Interviewer: The target is dTDP-4-dehydrorhamnose 3,5-epimerase, with this sequence: MIFTATALEGVWIVDLDRREDERGYFARSYDAAEFAAHGLQPCDRQWSVSFNRLAGTLRGLHWQADPHQEAKLVRCTRGRVFDVAVDLRASSPTRGQHVAVELSATTGRALYIPPGCAHGFQTLEADSELLYGISPEYVGGAARGVRFDDRRLAIPWPLPPVALSPRDLDLPEWQP

The starting nanobody, numbered sequentially along its chain, is: EVQLVESGGGLVQAGGSLRLSCVASGIKRSREWQAWYRQPPGNERDWVATIHRSSTAYADSVKGRFTVSRDNAKNTLYLQMNSLEPEDTATYYCWDFDDRIWGQGTLVTVSS

Modelled complex:
Amino acid sequence: MIFTATALEGVWIVDLDRREDERGYFARSYDAAEFAAHGLQPCDRQWSVSFNRLAGTLRGLHWQADPHQEAKLVRCTRGRVFDVAVDLRASSPTRGQHVAVELSATTGRALYIPPGCAHGFQTLEADSELLYGISPEYVGGAARGVRFDDRRLAIPWPLPPVALSPRDLDLPEWQP
Amino acid sequence: EVQLVESGGGLVQAGGSLRLSCVASGIKRSREWQAWYRQPPGNERDWVATIHRSSTAYADSVKGRFTVSRDNAKNTLYLQMNSLEPEDTATYYCWDFDDRIWGQGTLVTVSS
């Protein structure tokens, strides 16, 4: 795997190290030893699929509260998405800032999101799918969120939002 | 009634530059969240760039070559396009997330 640091401490772009031949390629998409070598928390407790029929579908912004804060490894397996990590860590010099990365099935690019950051995405194509791993596991009572359109976070979403859930529409503005 | 009018399109050689403008009139509220899209001939409208307050994002195909900016005093959204390529040929549209309206478009043609 190829790791590229972002402007947010502990948020990494994770690219495939492809071994190509005439049939296509092979690449390891997750390796616990490589994560440990970069000081990253594992993302192997639960794997989930998010399939989204409409372009412009927006989900987020989500995290789990202490002590259930999770790391995520997010990859697009169909189509394309605009994927966002938001730094909510109270002591971080980048608190309230975000990183946005295009993820696609073509590139196989992933985003690693450490504990203390929120996650959201918007699909750029119809029938876009994310595969993501988390550690530790999801705890429903610990689920937290902030509005996708929070004016202080000012995330530059690319498309008019569609298919927002009632739950995501009811999330509060960010209260730092 | 809010209206958006794009301008600055035209014919340019590959490697050249253009700056597009989108002027808003009939303003009813602050403009903080706007985007540029383009429609190549015979194709669907594609996202180019978004600005939300001071935050910007770009499609991978234009990253490093295009810059979105805004002058709120003039109610004008800009797209600075550098290192233009023939595949940048399209009608360019502005979109306003606050008022949910489109401009009429301005044609950019990039010749080799």
């Amino acid at each position: 795997m190829i790791f590229t640091a972002t402007a947010l401490e502990g948020v990494w772009i994770v690219d495939l190290d492809r071994r190509e031949d005439e049939r296509g390629y092979f690449a390891r998409s997750y390796d616990a030893a490589e994560f440990a070598a970069h000081g990253l928390q594992p993302c192997d407790r639960q794997w989930s699929v998010s399939f989204n029929r409409l372009a412009g579908t927006l989900r987020g912004l989500h995290w789990q509260a202490d002590p259930h804060q999770e790391a995520k490894l997010v990859r697009c397996t169909r189509g394309r998405v605009f994927d966002v990590a938001v730094d909510l860590r109270a002591s971080s010099p980048t608190r309230g800032q975000h990183v946005a990365v295009e993820l696609s099935a073509t590139t196989g690019r992933a985003l690693y999101i450490p504990p203390g950051c929120a996650h959201g995405f918007q699909t750029l194509e119809a029938d876009s799918e994310l595969l993501y791993g988390i550690s530790p596991e999801y705890v429903g009572g610990a689920a937290r969120g902030v509005r996708f359109d929070d004016r202080r976070l000012a995330i530059p979403w690319p498309l008019p939002p569609v298919a927002l859930s009632p739950r995501d529409l009811d999330l509060p503005e960010w209260q730092p | 009634e809010v209206q958006l009018v794009e301008s600055g399109g035209g014919l340019v050689q590959a490697g050249g530059s253009l700056r597009l403008s989108c002027v808003a009139s009939g303003i009813k509220r602050s403009r903080e969240w706007q985007a540029w899209y383009r429609q190549p001939p015979g194709n669907e409208r594609d996202w180019v760039a978004t600005i939300h307050r001071s935050s910007t994002a770009y499609a991978d195909s234009v990253k490093g070559r295009f810059t979105v900016s805004r002058d709120n005093a003039k109610n004008t959204l800009y797209l600075q396009m550098n290192s233009l390529e023939p595949e940048d040929t399209a009608t360019y549209y502005c979109w306003d997330f606050d008022d949910r309206i489109w401009g009429q478009g301005t044609l950019v043609t990039v010749s080799s």

Designer: All the structures and effects on binding discussed here come from computation, and none from experiment.

Interviewer: The first variant changes the binder's alanine 57 to leucine and phenylalanine 97 to histidine. What happens?

Designer: Ala57, in CDR2, lies against the target's Phe82 and Pro156, while Phe97, in CDR3, covers its Leu159, Pro160 and Pro161. With both changes, predicted binding is much weaker, and the binder has no reliable placement. Leucine may crowd the first site, or the more polar histidine may suit the second poorly. This variant cannot separate the two, and neither is kept.

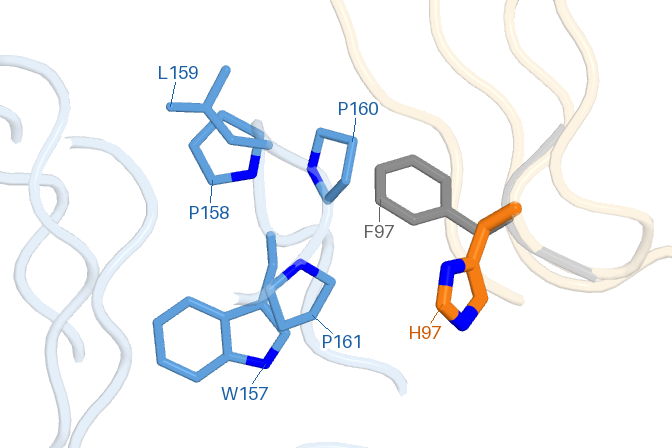
Phenylalanine 97 to histidine, overlaid on the earlier pose beside target residues Trp157 to Pro161, with the old side chain gray, the new one orange and the target blue. Here and below, any dashes link polar atoms that lie close in one sampled model; the discussion ignores those that don't recur across predictions.

Interviewer: What about tryptophan 95 to tyrosine?

Designer: This CDR3 tryptophan rests on the target's Pro160. Predicted binding is about the same with tyrosine, but the binder adopts a different pose, where Tyr95 hydrogen bonds to the target's Arg147 and touches Leu169. That does not show that tyrosine can do the same job in the original pose. Trp95 stays.

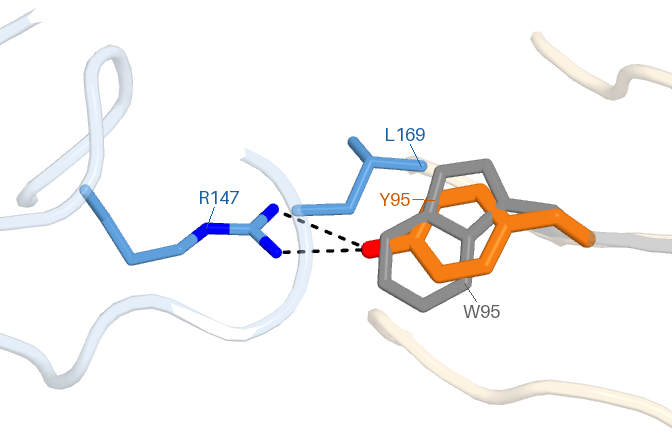
Tryptophan 95 to tyrosine, with the old binder overlaid on the new pose near the target's Arg147 and Leu169.

Interviewer: And serine 55 to valine?

Designer: Ser55, in CDR2, hydrogen bonds to the backbone of the target's Ala154 and touches Pro156. Valine gives weaker predicted binding and an uncertain pose. Its side chain cannot hydrogen bond, so it probably leaves that stretch of backbone without a partner. The change is dropped.

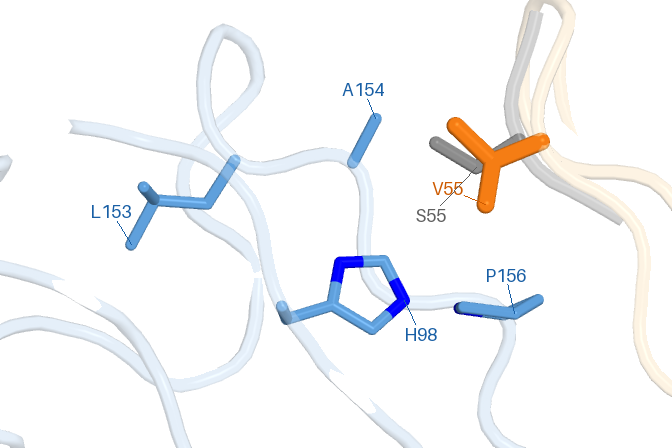
Serine 55 to valine, beside the target's His98, Leu153, Ala154 and Pro156.

Interviewer: How does threonine 50 to aspartate fare?

Designer: Thr50, also in CDR2, sits against the target's Pro156 and Trp157 and hydrogen bonds to the Trp157 backbone. Predicted binding becomes much weaker, with no dependable pose. Aspartate likely pays a price for burying a charge among nonpolar rings, and it cannot donate a hydrogen bond as threonine's hydroxyl can. The starting design remains the best design so far.

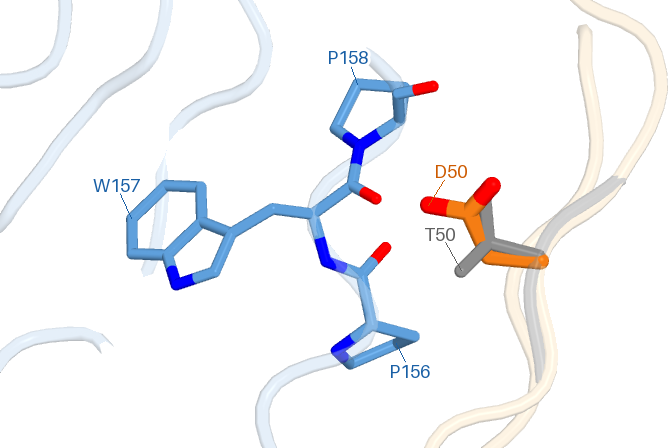
Threonine 50 to aspartate, overlaid on the earlier pose by the target's Pro156, Trp157 and Pro158.

Interviewer: What does serine 55 to asparagine do?

Designer: It replaces the same serine, with its bond to the target's Ala154 backbone and its contact with Pro156. Predicted binding is stronger. Asn55 keeps both interactions, adds a hydrogen bond to the backbone of the target's Leu153 and reaches His98. Its amide extends farther than a hydroxyl and offers more hydrogen bonds, which seems to suit this exposed backbone in a way valine's methyl groups do not. This becomes the best design so far.

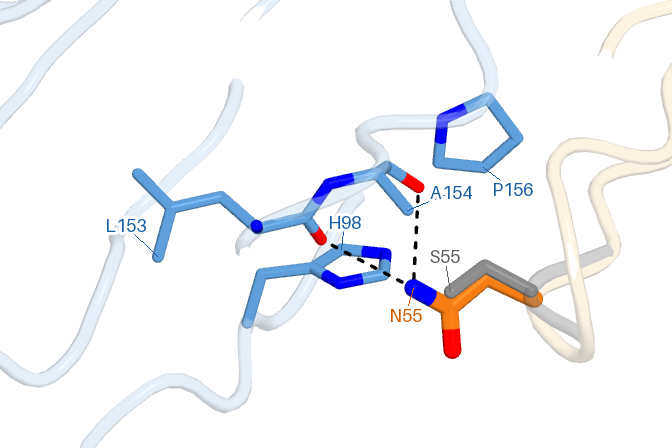
Serine 55 to asparagine, with the target's His98, Leu153, Ala154 and Pro156.

Interviewer: On that design, what about glutamate 32 to proline?

Designer: Glu32, in CDR1, forms a salt bridge with the target's Arg151 in the starting design, but has no consistent contact in this one. The change leaves predicted binding essentially unchanged. Proline makes no lasting contact either, and the binder's Arg53 stops leaning against Arg151. Position 32 seems to contribute little here, and the change is not adopted.

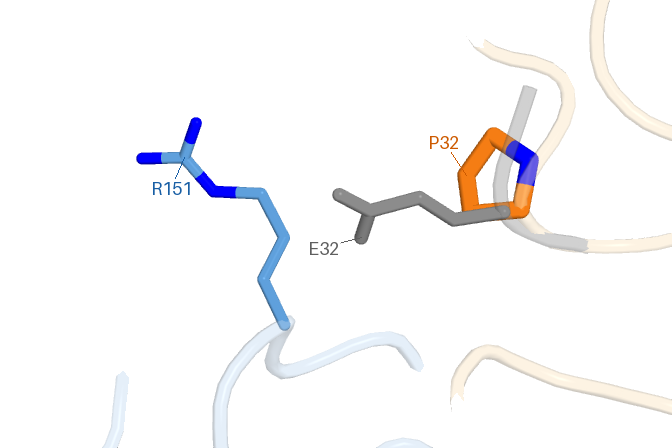
Glutamate 32 to proline, near the target's Arg151.

Interviewer: And alanine 57 to leucine by itself?

Designer: Alanine's methyl group still meets the target's Phe82 and Pro156. With leucine, predicted binding is much weaker, and no clear pose emerges. The space probably cannot hold the extra bulk, even though leucine is suitably nonpolar. This change could therefore account for the first variant's result, leaving the effect of histidine at 97 unknown. Ala57 stays.

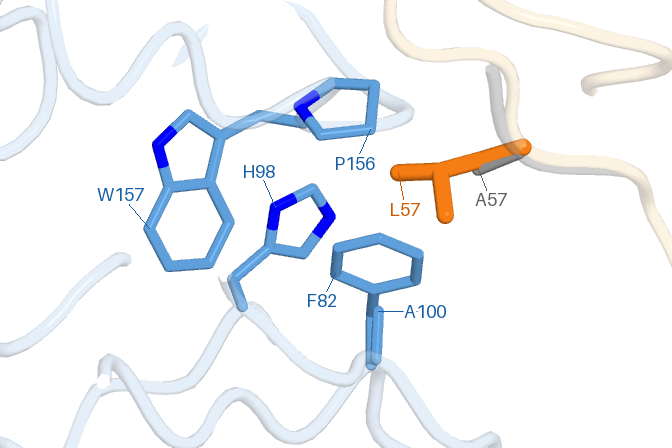
Alanine 57 to leucine, overlaid on the earlier pose among the target's Phe82, His98, Ala100, Pro156 and Trp157.

Interviewer: What comes of arginine 100 to lysine?

Designer: Arg100, in CDR3, has no persistent contact with the target. Predicted binding comes out stronger. Lys100 keeps the positive charge and has no persistent contact either. The binder's Arg53 loses its packing against the target's Arg151, but that also happens with proline at 32, without a gain. The contacts do not explain this result. The best design so far now carries Asn55 and Lys100.

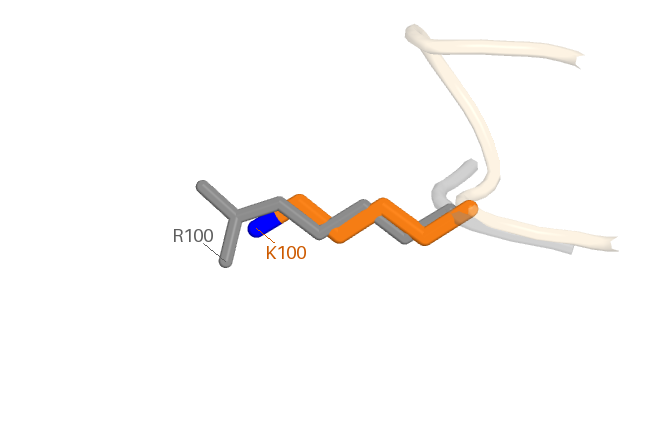
Arginine 100 to lysine, with no target residue close enough to be drawn.

Interviewer: How about phenylalanine 97 to proline?

Designer: In this design, the ring of Phe97 lies over the target's Leu159 and Pro160. Proline makes predicted binding much weaker and leaves the binder's position unresolved. It removes a broad nonpolar face and restricts the backbone, so it may both uncover that patch and distort CDR3. It is not kept.

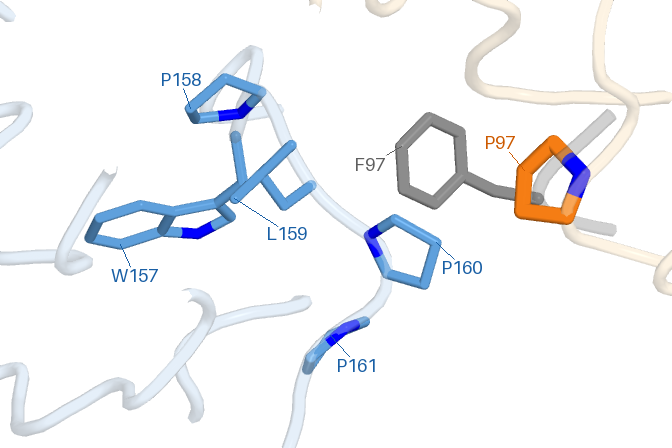
Phenylalanine 97 to proline, overlaid on the earlier pose along target residues Trp157 to Pro161.

Interviewer: And alanine 57 to isoleucine?

Designer: Here too, the alanine touches the target's Phe82 and Pro156. Predicted binding is much weaker. Ile57 still touches both, but its neighbors shift: the binder's Trp47 loses the target's Phe82, and Asn55 loses its bond to the Leu153 backbone.

Other shifts look helpful. The binder's Trp33 reaches the target's Phe148, Tyr37 reaches Pro160, Asp98 forms a salt bridge with Arg151, and Arg53 moves away from that like charge. These evidently do not compensate. The larger side chain probably wedges the interface out of its preferred fit, and alanine is retained.

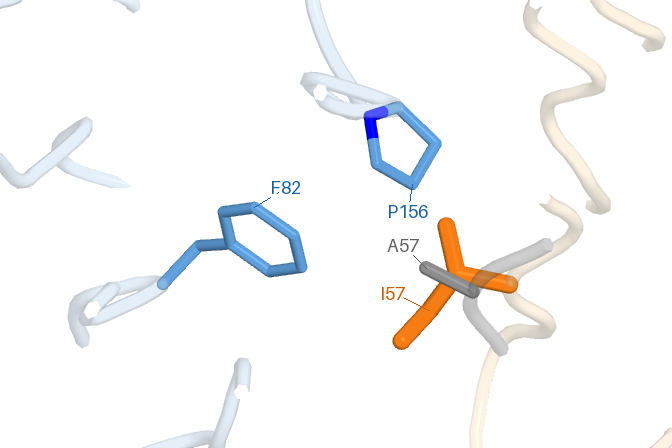
Alanine 57 to isoleucine, against the target's Phe82 and Pro156.

Interviewer: What happens with threonine 56 to serine?

Designer: Thr56, in CDR2, only grazes the target's Pro156. There is no appreciable difference in predicted binding. Serine brushes the same proline, so the missing methyl group apparently does little at the interface. The best design so far keeps its threonine.

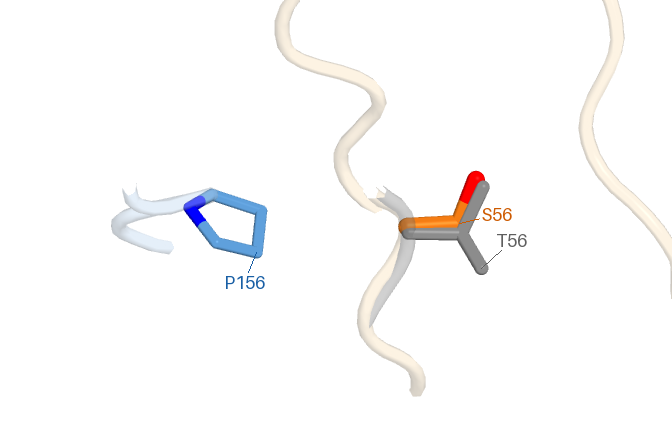
Threonine 56 to serine, next to the target's Pro156.

Interviewer: And tryptophan 95 to proline?

Designer: That replaces the large ring resting on the target's Pro160. The variant has much weaker predicted binding and no trustworthy pose. Proline lacks the aromatic surface that tryptophan and tyrosine share, and it may also disturb the backbone at the base of CDR3. Trp95 remains.

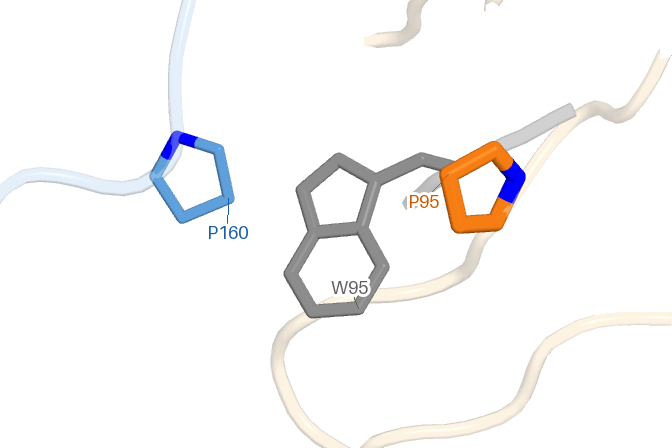
Tryptophan 95 to proline, overlaid on the earlier pose by the target's Pro160.

Interviewer: What does phenylalanine 97 to leucine give?

Designer: Phe97 is the ring covering the target's Leu159 and Pro160. Predicted binding is much weaker with leucine. Leu97 loses Leu159 and only skims Pro160 and Pro161, while the binder's Arg53 regains its packing against the target's Arg151. Being nonpolar is apparently not enough: the patch seems to need the reach and flat face of phenylalanine, which stays.

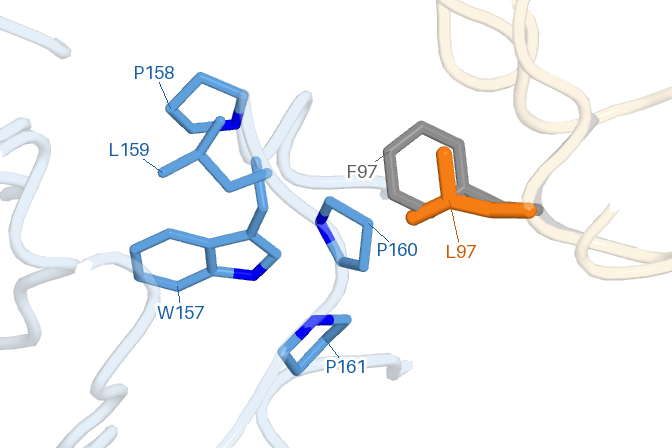
Phenylalanine 97 to leucine, beside target residues Trp157 to Pro161.

Interviewer: How does alanine 57 to valine compare?

Designer: Again, the alanine sits against the target's Phe82 and Pro156. The result is much weaker predicted binding. Val57 keeps both contacts, but the binder's Thr50 no longer lies against the target's Trp157. Together with leucine and isoleucine, this suggests a tight space where even a modest increase in size displaces the neighbors. The change is set aside.

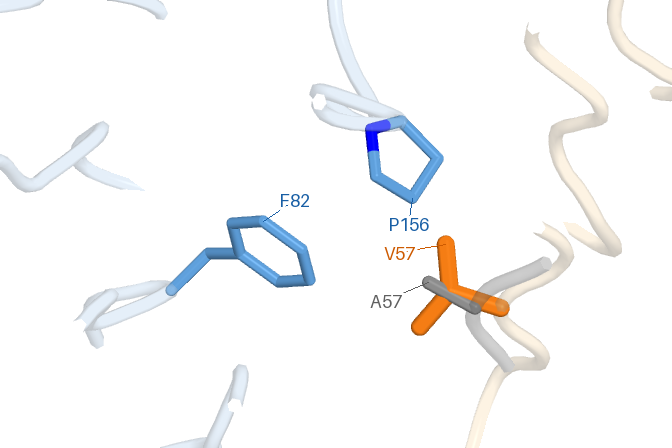
Alanine 57 to valine, with the target's Phe82 and Pro156.

Interviewer: What about glutamate 32 to proline together with arginine 53 to asparagine?

Designer: In the best design so far, Glu32 again shows its salt bridge with the target's Arg151. Arg53, in CDR2, hydrogen bonds to the Arg151 backbone and touches Ala154, but also puts a positive charge close to that arginine's own.

The pair gives stronger predicted binding. Pro32 gives up the salt bridge, while Asn53 keeps the backbone bond and the Ala154 contact without the charge. The binder's Trp33 also gains the target's Phe148. Relief of repulsion is a plausible reason, and might make the glutamate dispensable. However, asparagine is not tested alone, and proline's neutral result comes from an earlier design, so neither gets sole credit. Both are carried forward.

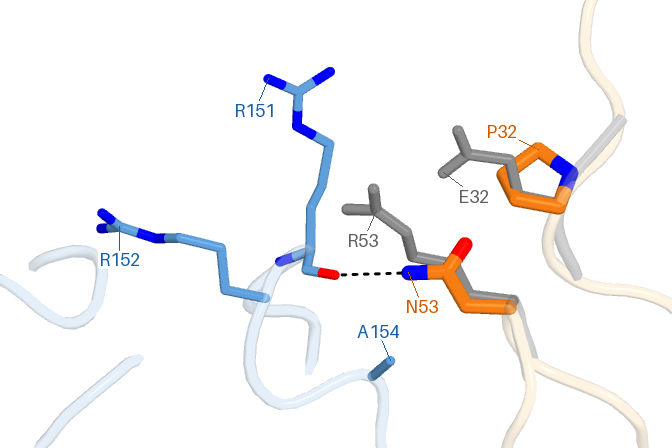
Arginine 53 to asparagine and glutamate 32 to proline, near the target's Arg151, Arg152 and Ala154.

Interviewer: And histidine 52 to valine?

Designer: His52, in CDR2, nestles against the target's Ala154, Ile155 and Pro156 and hydrogen bonds to the Ile155 backbone. Predicted binding turns much weaker, and the pose becomes uncertain. Valine offers neither a flat ring nor a side-chain hydrogen bond, and losing those probably loosens the hold on this loop. His52 is kept.

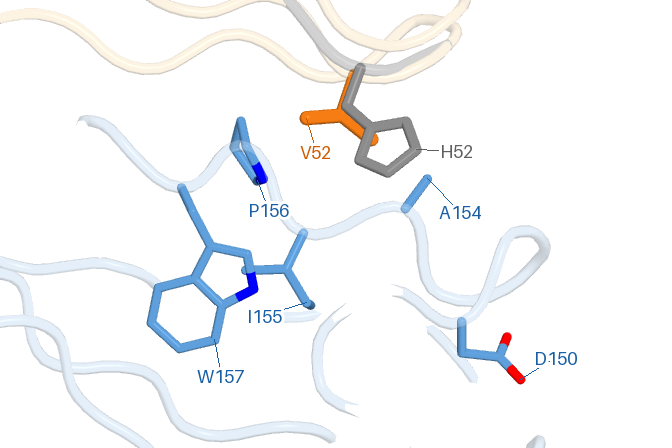
Histidine 52 to valine, overlaid on the earlier pose by the target's Asp150 and residues Ala154 to Trp157.

Interviewer: What about histidine 52 to alanine with asparagine 55 to arginine?

Designer: His52 has the contacts just described. Asn55 bonds to the backbone of the target's Leu153 and Ala154 and touches His98 and Pro156. With both replaced, predicted binding is much weaker, with no settled pose. Alanine removes the ring and its bonding ability, as valine does, and arginine may be too long for asparagine's place. Their separate effects are unknown, and neither is adopted.

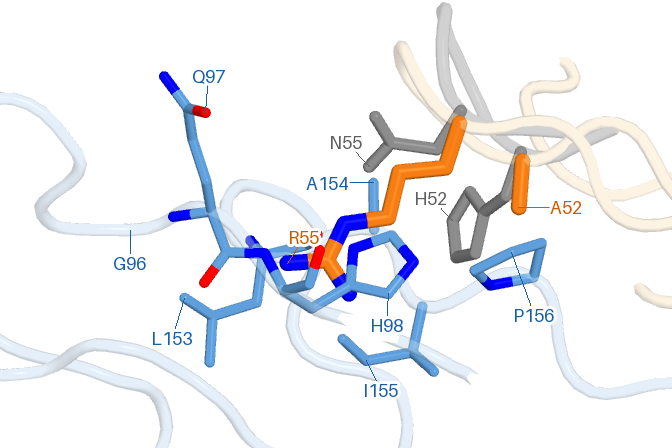
Asparagine 55 to arginine and histidine 52 to alanine, overlaid on the earlier pose near target residues Gly96 to His98 and Leu153 to Pro156.

Interviewer: Which design is best overall?

Designer: The one combining glutamate 32 to proline, arginine 53 to asparagine, serine 55 to asparagine and arginine 100 to lysine. Its predicted binding is much stronger than the starting design's, and its interface is modelled with confidence.

Its sequence is: EVQLVESGGGLVQAGGSLRLSCVASGIKRSRPWQAWYRQPPGNERDWVATIHNSNTAYADSVKGRFTVSRDNAKNTLYLQMNSLEPEDTATYYCWDFDDKIWGQGTLVTVSS

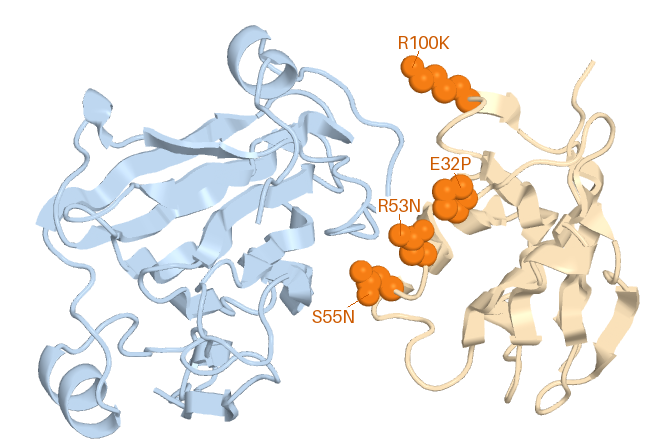
The whole final complex, with the target pale blue, the binder pale orange and the side chains that differ from the start as orange spheres.

Interviewer: So what does this target want from a binder?

Designer: The predictions favor a close fit along the target's loop from Phe148 to Pro161, with neutral polar groups meeting its backbone and rings covering its nonpolar side chains. In CDR2, the binder's Thr50, His52, Asn53 and Asn55 bond to the backbone at Trp157, Ile155, Arg151 and Leu153 with Ala154, respectively. Position 57 favors tiny alanine against the target's Phe82 and Pro156. In CDR3, Trp95 and Phe97 supply aromatic faces for the stretch from Leu159 to Pro161. The binder's Trp33, Tyr37 and Trp47 add further aromatic contacts, though no variant tests them.

The predictions disfavor extra bulk at 57, aspartate at 50, valine at 52 or 55, proline at 95 or 97, and leucine at 97. More tentatively, they favor keeping positive charge away from the target's Arg151.